# Side-chain swaps in a minibinder for a plasmid stabilization system protein

The starting design is an 85-residue helical minibinder that rests its third and fourth helices against a plasmid stabilization system protein from Alphaproteobacteria. All structures and binding effects described here are computed, and none has been measured.

Target sequence: MIGRVRFTSQAEADLLDIWLHLAVHAGMDAADRLSRRIETACRRLGTWPELGPARREIAEDARGLVIERWIAFYRIDGADVQIVRVLDGSRDLTMLDWPAVTPPPVRR

Starting design: MEEIRKLIKEYEEKYEFTFTDKEKQYTLGIAKAADGGVEAFKEAVKYYYDNPAEESLEAAVIIMKILHEYMKWWFKKKAEEAAAQ

Predicted structure:
């Protein structure tokens, strides 16, 4: 069963921050390539949700997928995967915000 | 500020989603911070997260996607301005 992979607002903000940093230092093409690589790696979690090992030091339901120097911290949410943060693997991660899982609201 | 309003409308259509006036105002305010450069923009995004707003969780995700596309446009515009000097 292939689940949906969705990014929290914090994870989207992380991706923007990564993109901005690389756009400044290496140009837009390099930033776009990195963003696509991260998103592509994260999309594989829809097929293989346990690809990233558990990271119980972060939270009981936390997992981490390593992508180059970055770690996508995520949880398994039923059939789906929620990307919670995307952070530099060299950072001190002990105080990471880990929000509760909520179903996406339906709005028209 | 024309580009950010265009993006807001585009993303409302794309996600079949309607922003509140307050959600639009937050998005415009953060986009405006780019007038002060990349660091000012980053500070505006951080301020947004540090000072909880009344936006829905879905709106918050879409706002970040809009701001990402806005900054791609902003960088392209800055490159065009530099080439014109």
């Amino acid at each position: 069963m292939i689940g949906r992979v969705r990014f929290t607002s914090q994870a989207e903000a992380d991706l923007l921050d990564i993109w901005l940093h690389l756009a400044v230092h290496a140009g837009m093409d390099a930033a776009d390539r990195l963003s696509r690589r991260i998103e592509t790696a994260c999309r594989r979690l829809g097929t293989w949700p346990e690809l990233g090992p558990a990271r119980r030091e972060i939270a009981e339901d936390a997992r981490g997928l390593v992508i180059e120097r970055w770690i996508a911290f995520y949880r398994i949410d039923g059939a789906d995967v929620q990307i919670v943060r995307v952070l530099d693997g060299s950072r001190d991660l002990t105080m990471l915000d880990w929000p509760a899982v909520t179903p996406p609201p339906v709005r028209r | 500020m024309e580009e950010i309003r265009k993006l807001i409308k585009e993303y409302e259509e794309k996600y079949e989603f309607t922003f509140t006036d307050k959600e639009k105002q937050y998005t415009l305010g953060i986009a405006k911070a780019a007038d002060g450069g990349v660091e000012a923009f980053k500070e505006a995004v951080k301020y947004y997260y540090d000072n909880p707003a009344e936006e829905s969780l879905e709106a918050a995700v879409i706002i970040m996607k809009i701001l990402h596309e806005y900054m791609k446009w902003w960088f392209k515009k800055k490159a065009e301005e530099a080439a014109a000097q």

Most of the site lies along one target helix. At one end, the binder's Tyr49, Val61 and Met64 cover the stretch from target Thr8 to Ala13. Further along, binder Val38, Phe41, His68, Met71 and Phe75 meet a hydrophobic patch formed by target Leu16, Trp19, Leu20, Ala23, Val24 and Met28. The binder's Lys42, Lys65 and Lys72 form salt bridges with target Asp17, Glu12 and Asp32, respectively.

Each candidate makes two swaps in the running best, initially the starting design. Swapped residues always belong to the binder, and the partners they touch belong to the target.

1. E23F and F75S. Glu23 in helix 2 has no stable target contact, while Phe75 in helix 4 covers target Trp19, Leu20, Ala23, Val24 and Met28. Predicted binding is far weaker. The binder cannot be placed reliably, plausibly because a small polar serine leaves the hydrophobic patch uncovered, though E23F may contribute.

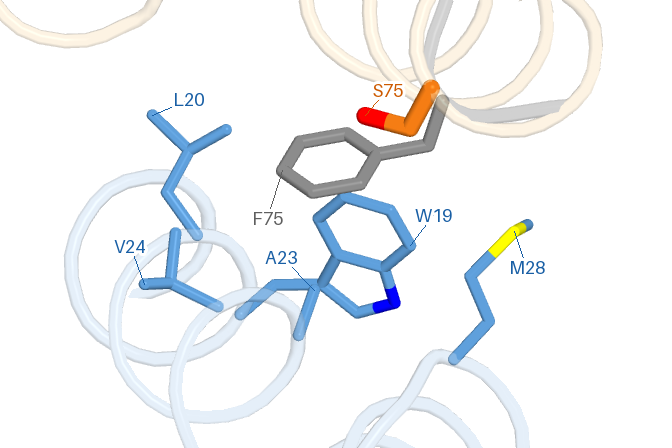
F75S overlaid on the earlier pose, with the old side chain gray, the new one orange, and target Trp19, Leu20, Ala23, Val24 and Met28 blue. In every panel, a dashed line is a polar contact in that particular model; the discussion ignores those that don't recur across predictions.

2. M71Y and K72R. In helix 4, Met71 touches target Leu16 and Leu20, and Lys72 lies along Trp19 while pairing with Asp32. This candidate is predicted to bind much worse, and its position is uncertain. Arginine keeps the charge, so the extra bulk of one or both replacements may be the trouble.

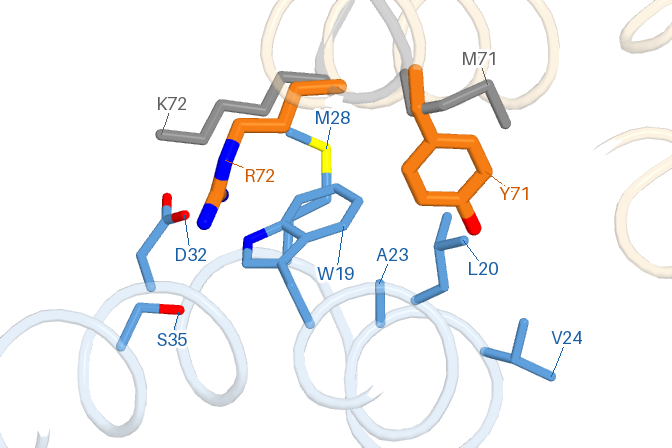
M71Y and K72R overlaid on the earlier pose, near target Trp19, Leu20 and Asp32.

3. Y49L and E58L. Tyr49 in helix 3 hydrogen-bonds to target Ser9 and also touches Gln10 and Ala13; Glu58 in helix 4 meets Pro105. The result is a large predicted loss. Leu58 has no lasting partner, and Leu49 now touches target Ala23, several turns along the helix, which suggests that the binder has slipped from its original seat.

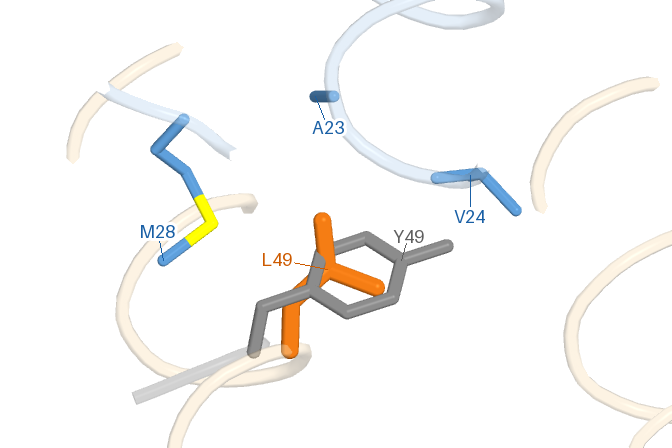
Y49L near target Ala23, Val24 and Met28, with the old binder overlaid on the new pose.

4. P52H and M64I. Pro52 sits in a loop without a regular partner, and Met64 in helix 4 rests on target Glu12 and Ala13. Predicted affinity is lower. Ile64 additionally reaches Ser9 and Leu16, but binder Lys42 loses its salt bridge, Tyr49 its bond to the Ser9 backbone, and Val38 its contact with Leu20. The branched isoleucine may nudge helix 3 out of position.

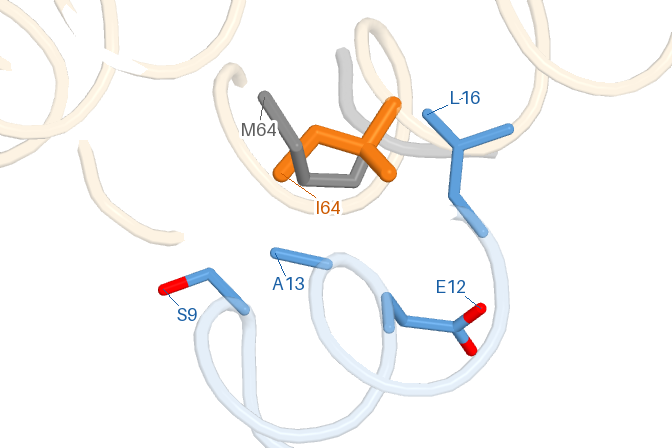
M64I beside target Ser9, Glu12, Ala13 and Leu16.

5. H68K and M71I. His68 in helix 4 lies against target Leu16 and Trp19, and Met71 against Leu16 and Leu20. The pair is predicted to weaken binding greatly. Lys68 leaves Trp19 and forms salt bridges with Glu12 and Glu39, while Ile71 trades Leu16 for Trp19. The new charge pairs apparently cannot make up for the altered packing.

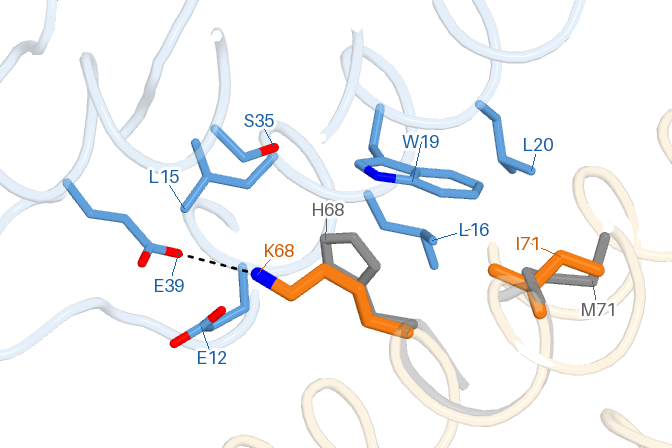
H68K and M71I among target Glu12, Leu16, Trp19, Leu20 and Glu39.

6. Y49M and F75M. Tyr49 bonds to the side chain and backbone of target Ser9, and Phe75 spans the hydrophobic patch. Predicted binding is stronger, and this becomes the running best. Met49 still touches Ser9, Gln10 and Ala13 without the hydrogen bonds, and Met75 keeps every old partner except Leu20. Flexible methionine may settle more easily than a rigid ring, although either swap could be responsible.

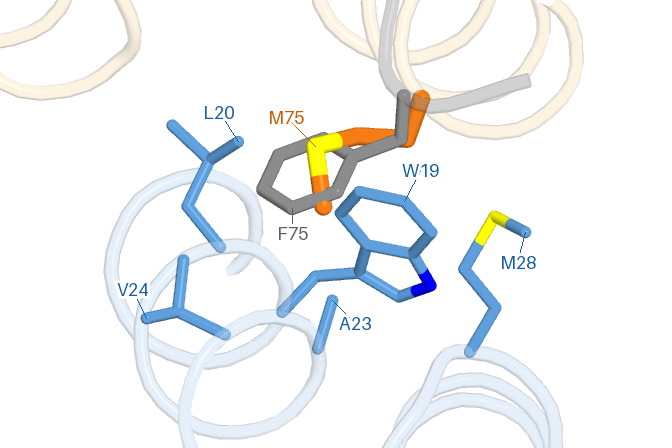
F75M against target Trp19, Leu20, Ala23, Val24 and Met28.

7. E23I and K76A. Glu23 has no regular partner, while Lys76 in helix 4 leans on target Met28 in the running best. Predicted affinity is far lower, and no dependable pose emerges. Alanine probably cannot reach Met28, and a hydrophobic residue at position 23 may unsettle the binder itself.

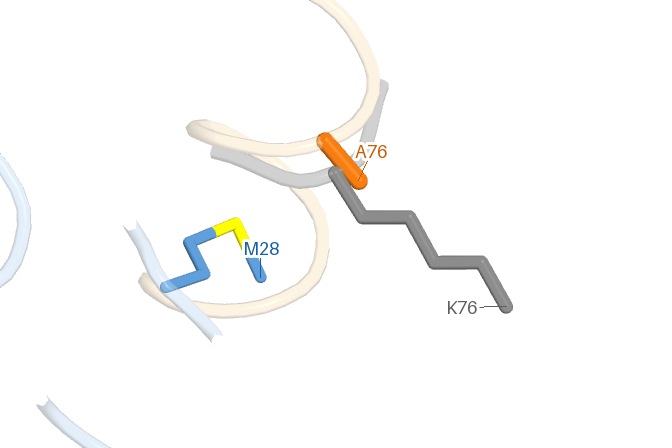
K76A beside target Met28.

8. M49A and M64S. Between them, these methionines cover target Ser9, Gln10, Glu12 and Ala13. A large predicted loss follows, with no trustworthy placement of the binder. Shortening both side chains probably leaves a gap over this end of the target helix.

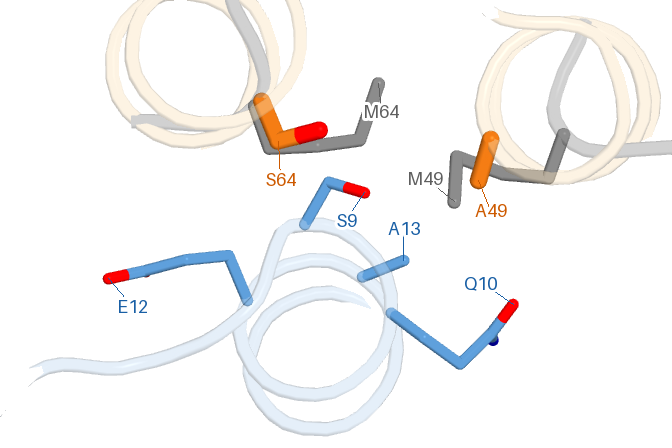
M49A and M64S overlaid on the earlier pose, near target Ser9, Gln10, Glu12 and Ala13.

9. K42N and M49Y. Lys42 in helix 3 pairs with target Asp17 and touches Leu20; Met49 covers Ser9, Gln10 and Ala13. The candidate is predicted to bind far worse. Asn42 keeps only a hydrogen bond to Asp17, and the returning tyrosine no longer engages Ser9. Losing lysine's charge and reach likely matters, as may the tyrosine's fit.

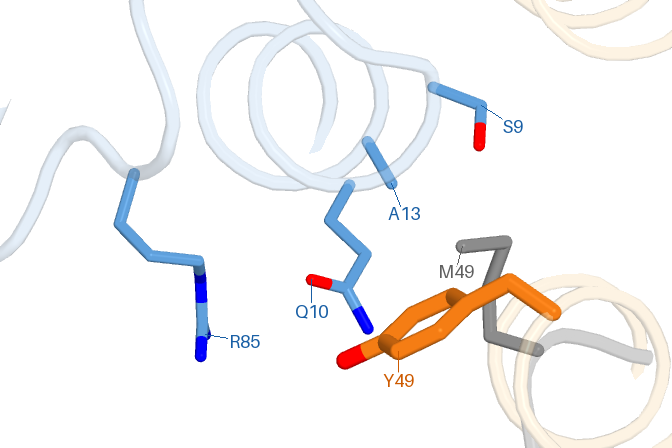
M49Y with target Ser9, Gln10, Ala13 and Arg85.

10. M71L and K76V. Met71 contacts target Leu16 and Leu20, and Lys76 contacts Met28. Predicted binding is much weaker. The replacements keep those partners and Leu71 adds Trp19, but binder Phe41 loses both target leucines. A branched side chain at position 71 may gain its own contacts at a neighbor's expense.

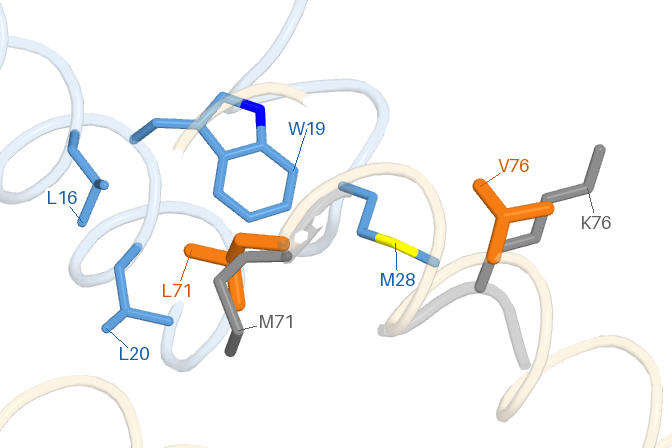
M71L and K76V beside target Leu16, Trp19, Leu20 and Met28.

11. F41H and S56R. Phe41 in helix 3 sits against target Leu16 and Leu20, while the loop residue Ser56 has no consistent partner. These swaps are predicted to weaken binding. His41 only grazes the leucines and Arg56 finds nothing to hold. The smaller, more polar ring is probably a poor match for this oily surface.

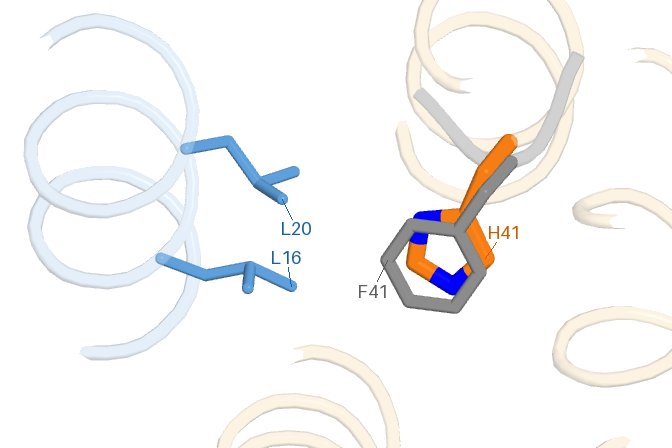
F41H next to target Leu16 and Leu20.

12. E58Q and M64E. Glu58 touches target Pro105, and Met64 lies over Ser9, Glu12 and Ala13. Predicted affinity drops sharply, and the binder's position is unresolved. Glu64 would put a negative charge beside target Glu12, making repulsion a likely cause.

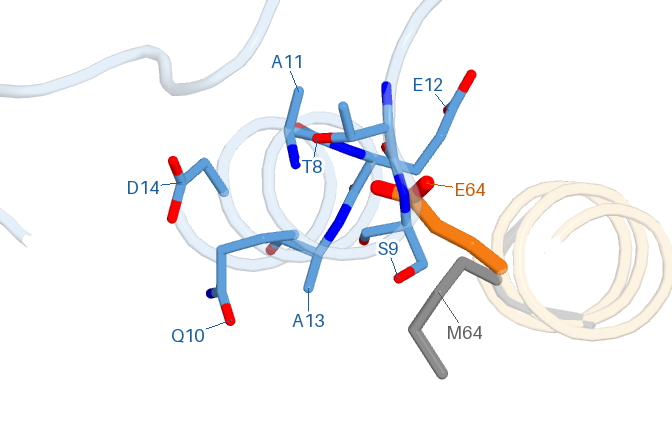
M64E overlaid on the earlier pose, along target Thr8 through Asp14.

13. L57E and E58D. At the start of helix 4, Leu57 and Glu58 touch Thr102 and Pro105, respectively, in the target's tail. This is a predicted gain, and both swaps enter the running best. Glu57 hydrogen-bonds to the side chain and backbone of target Ser9 and touches Pro104, which Asp58 only brushes. The new bonds plausibly outweigh the contacts that binder Met64 loses with Ser9 and Met71 with Leu16.

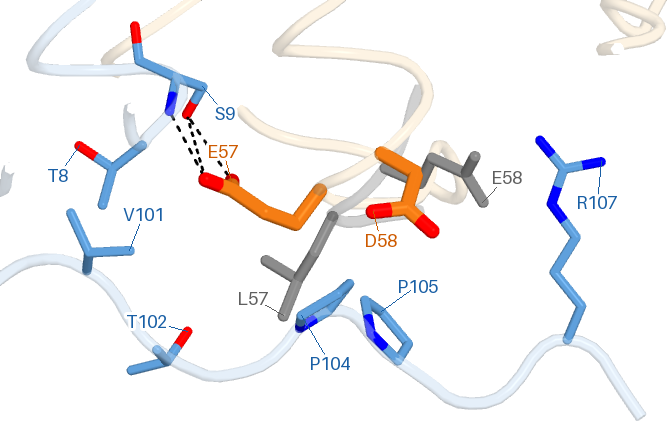
L57E and E58D near target Ser9, Thr102, Pro104 and Pro105.

14. D58E and M75F. Asp58 skims target Pro104, and Met75 covers Trp19, Ala23, Val24 and Met28. With both starting residues restored, the candidate is predicted to bind better and becomes the running best. Glu58 forms a salt bridge with target Arg107, Phe75 keeps methionine's partners, and binder Val38 picks up Leu20. Glutamate's longer reach is a reasonable explanation, though the ring may also help.

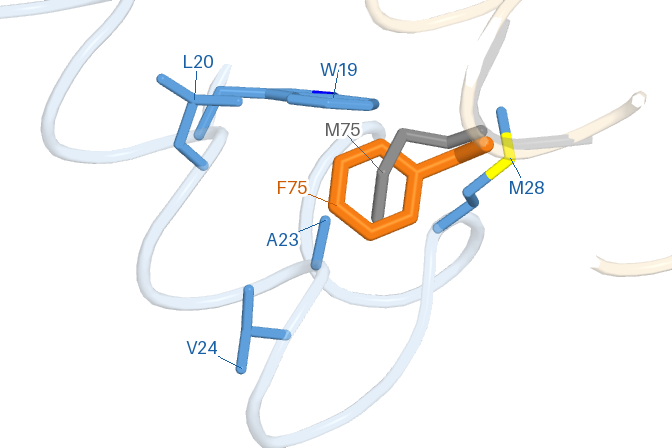
M75F against target Trp19, Leu20, Ala23, Val24 and Met28.

15. A60N and F75M. Ala60 in helix 4 hardly reaches target Ser9, while Phe75 rests on the hydrophobic patch. Predicted binding is about the same, so the running best keeps Ala60 and Phe75. Neither position changes partners, suggesting that methionine and phenylalanine serve similarly at position 75.

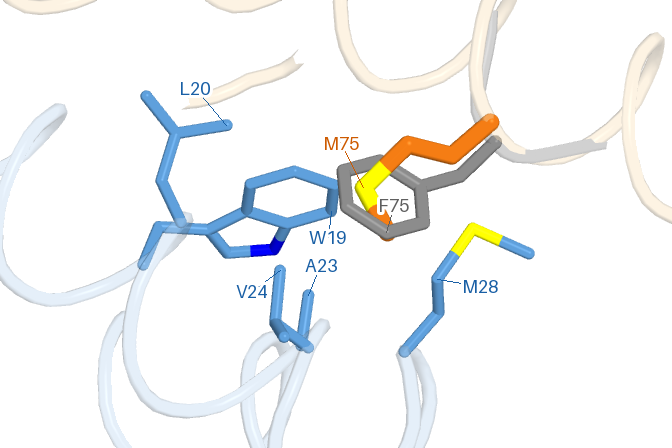
F75M with target Trp19, Leu20, Ala23, Val24 and Met28.

16. V38R and K65Y. Val38 in helix 3 touches target Leu20 and Val24, and Lys65 in helix 4 pairs with Glu12. The predicted loss is large. Both replacements keep their neighbors, but the salt bridge disappears, binder Lys42 leaves Leu20, and binder Val61 leaves Thr8. Breaking a charge pair and putting a charge on a hydrophobic surface could both be costly.

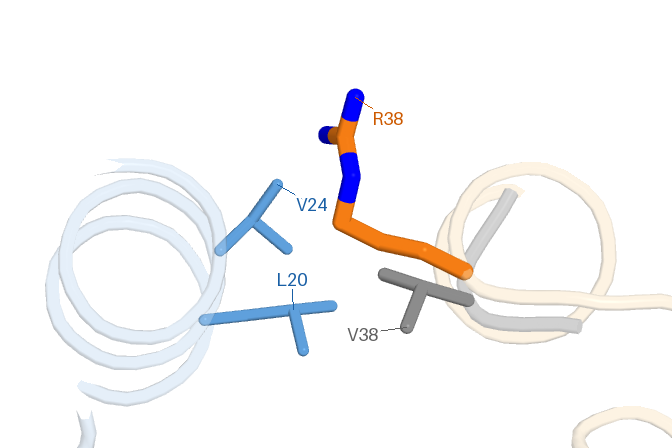
V38R beside target Leu20 and Val24.

17. M49Y and F75Y. Met49 covers target Ser9, Gln10 and Ala13, and Phe75 covers Trp19, Ala23, Val24 and Met28. Predicted affinity is much lower. Tyr49 recovers its hydrogen bonds to Ser9, while Tyr75 bonds to the Ala23 backbone but loses Val24. These bonds may not repay the cost of taking the hydroxyl groups out of water.

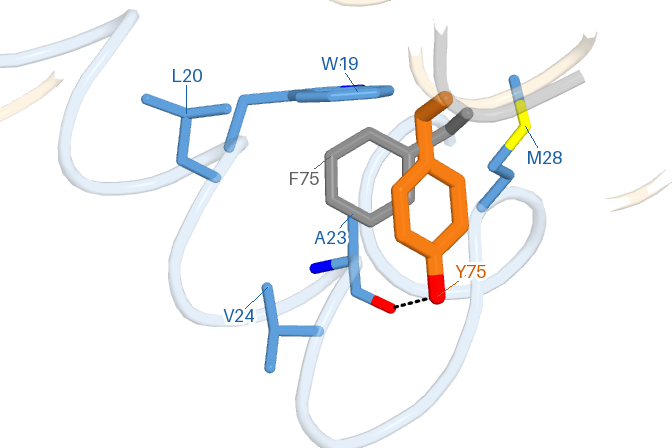
F75Y among target Trp19, Leu20, Ala23, Val24 and Met28.

18. F17K and K65G. Phe17, in a binder loop, lies against target Arg107, and Lys65 forms its salt bridge with Glu12. The candidate is predicted to bind worse. Neither replacement holds a target contact. Lysine is probably unwelcome beside arginine, while glycine removes a charge pair and may loosen helix 4.

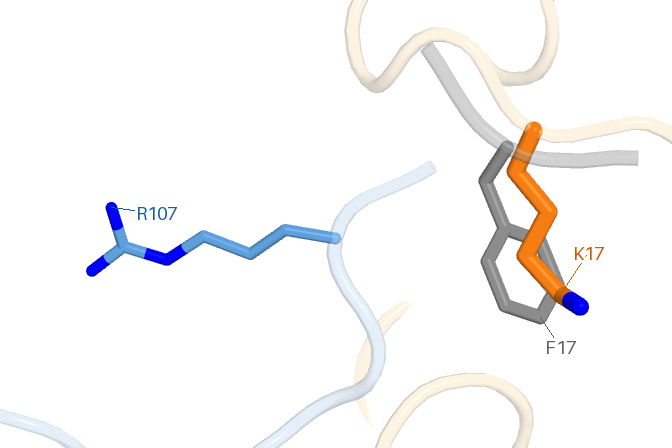
F17K near target Arg107.

19. E57M and L67P. Glu57 hydrogen-bonds to target Ser9, and Leu67, midway along helix 4, lightly brushes Leu16. Predicted binding is far weaker, with no reliable arrangement of the complex. Methionine cannot reproduce glutamate's hydrogen bonds, and proline likely distorts the helix that carries much of the interface.

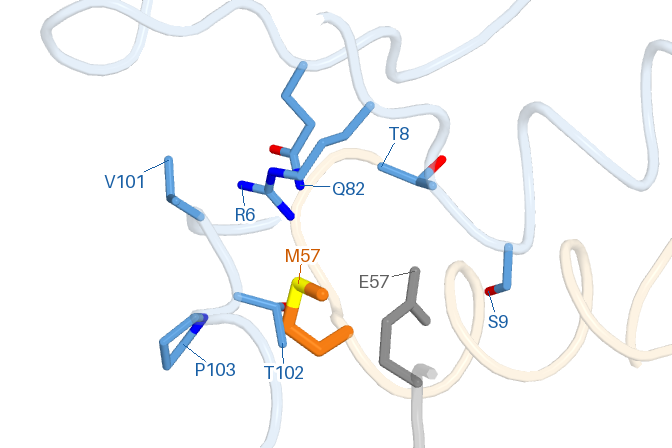
E57M overlaid on the earlier pose, near target Thr8, Ser9 and Thr102.

The best design overall is candidate 14, which is predicted to bind far better than the start. Positions 58 and 75 have returned to their starting residues, so its only net swaps are Y49M and L57E.

Final design: MEEIRKLIKEYEEKYEFTFTDKEKQYTLGIAKAADGGVEAFKEAVKYYMDNPAEESEEAAVIIMKILHEYMKWWFKKKAEEAAAQ

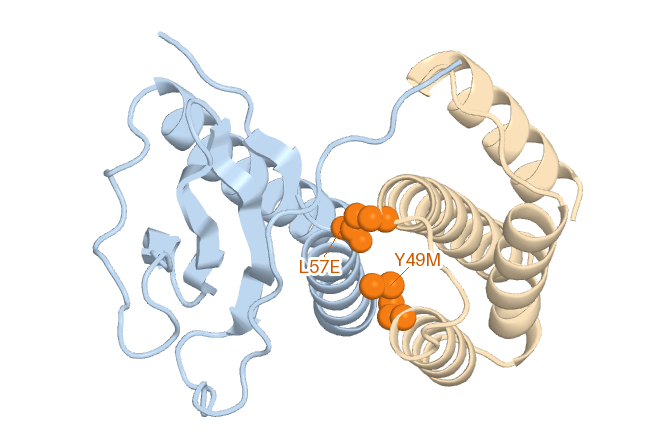
The final complex, with the target pale blue, the binder pale orange, and the side chains changed by Y49M and L57E as orange spheres.

## What this target wants from a binder

The predictions favor nonpolar cover for the target patch running from Leu16 to Met28. On the binder, that means valine at 38, phenylalanine at 41, unbranched methionine at 71, and phenylalanine or methionine at 75, with the His68 ring against target Leu16 and Trp19.

Around target Ser9, they favor packing from binder Met49, Val61 and Met64, with Glu57 supplying the hydrogen bonds. Complementary charges complete the modelled interface: binder Lys42, Lys65 and Lys72 meet target Asp17, Glu12 and Asp32, and binder Glu58 pairs with target Arg107, which binder Phe17 also touches.

The predictions disfavor small or polar replacements on the hydrophobic patch, a negative charge facing target Glu12, broken salt bridges, branched residues at binder positions 64 and 71, and proline or glycine within helix 4. Because the swaps come in pairs, each of these preferences is an inference. Across the series, an added contact or hydrogen bond often accompanies weaker predicted binding when the packing around it is disturbed.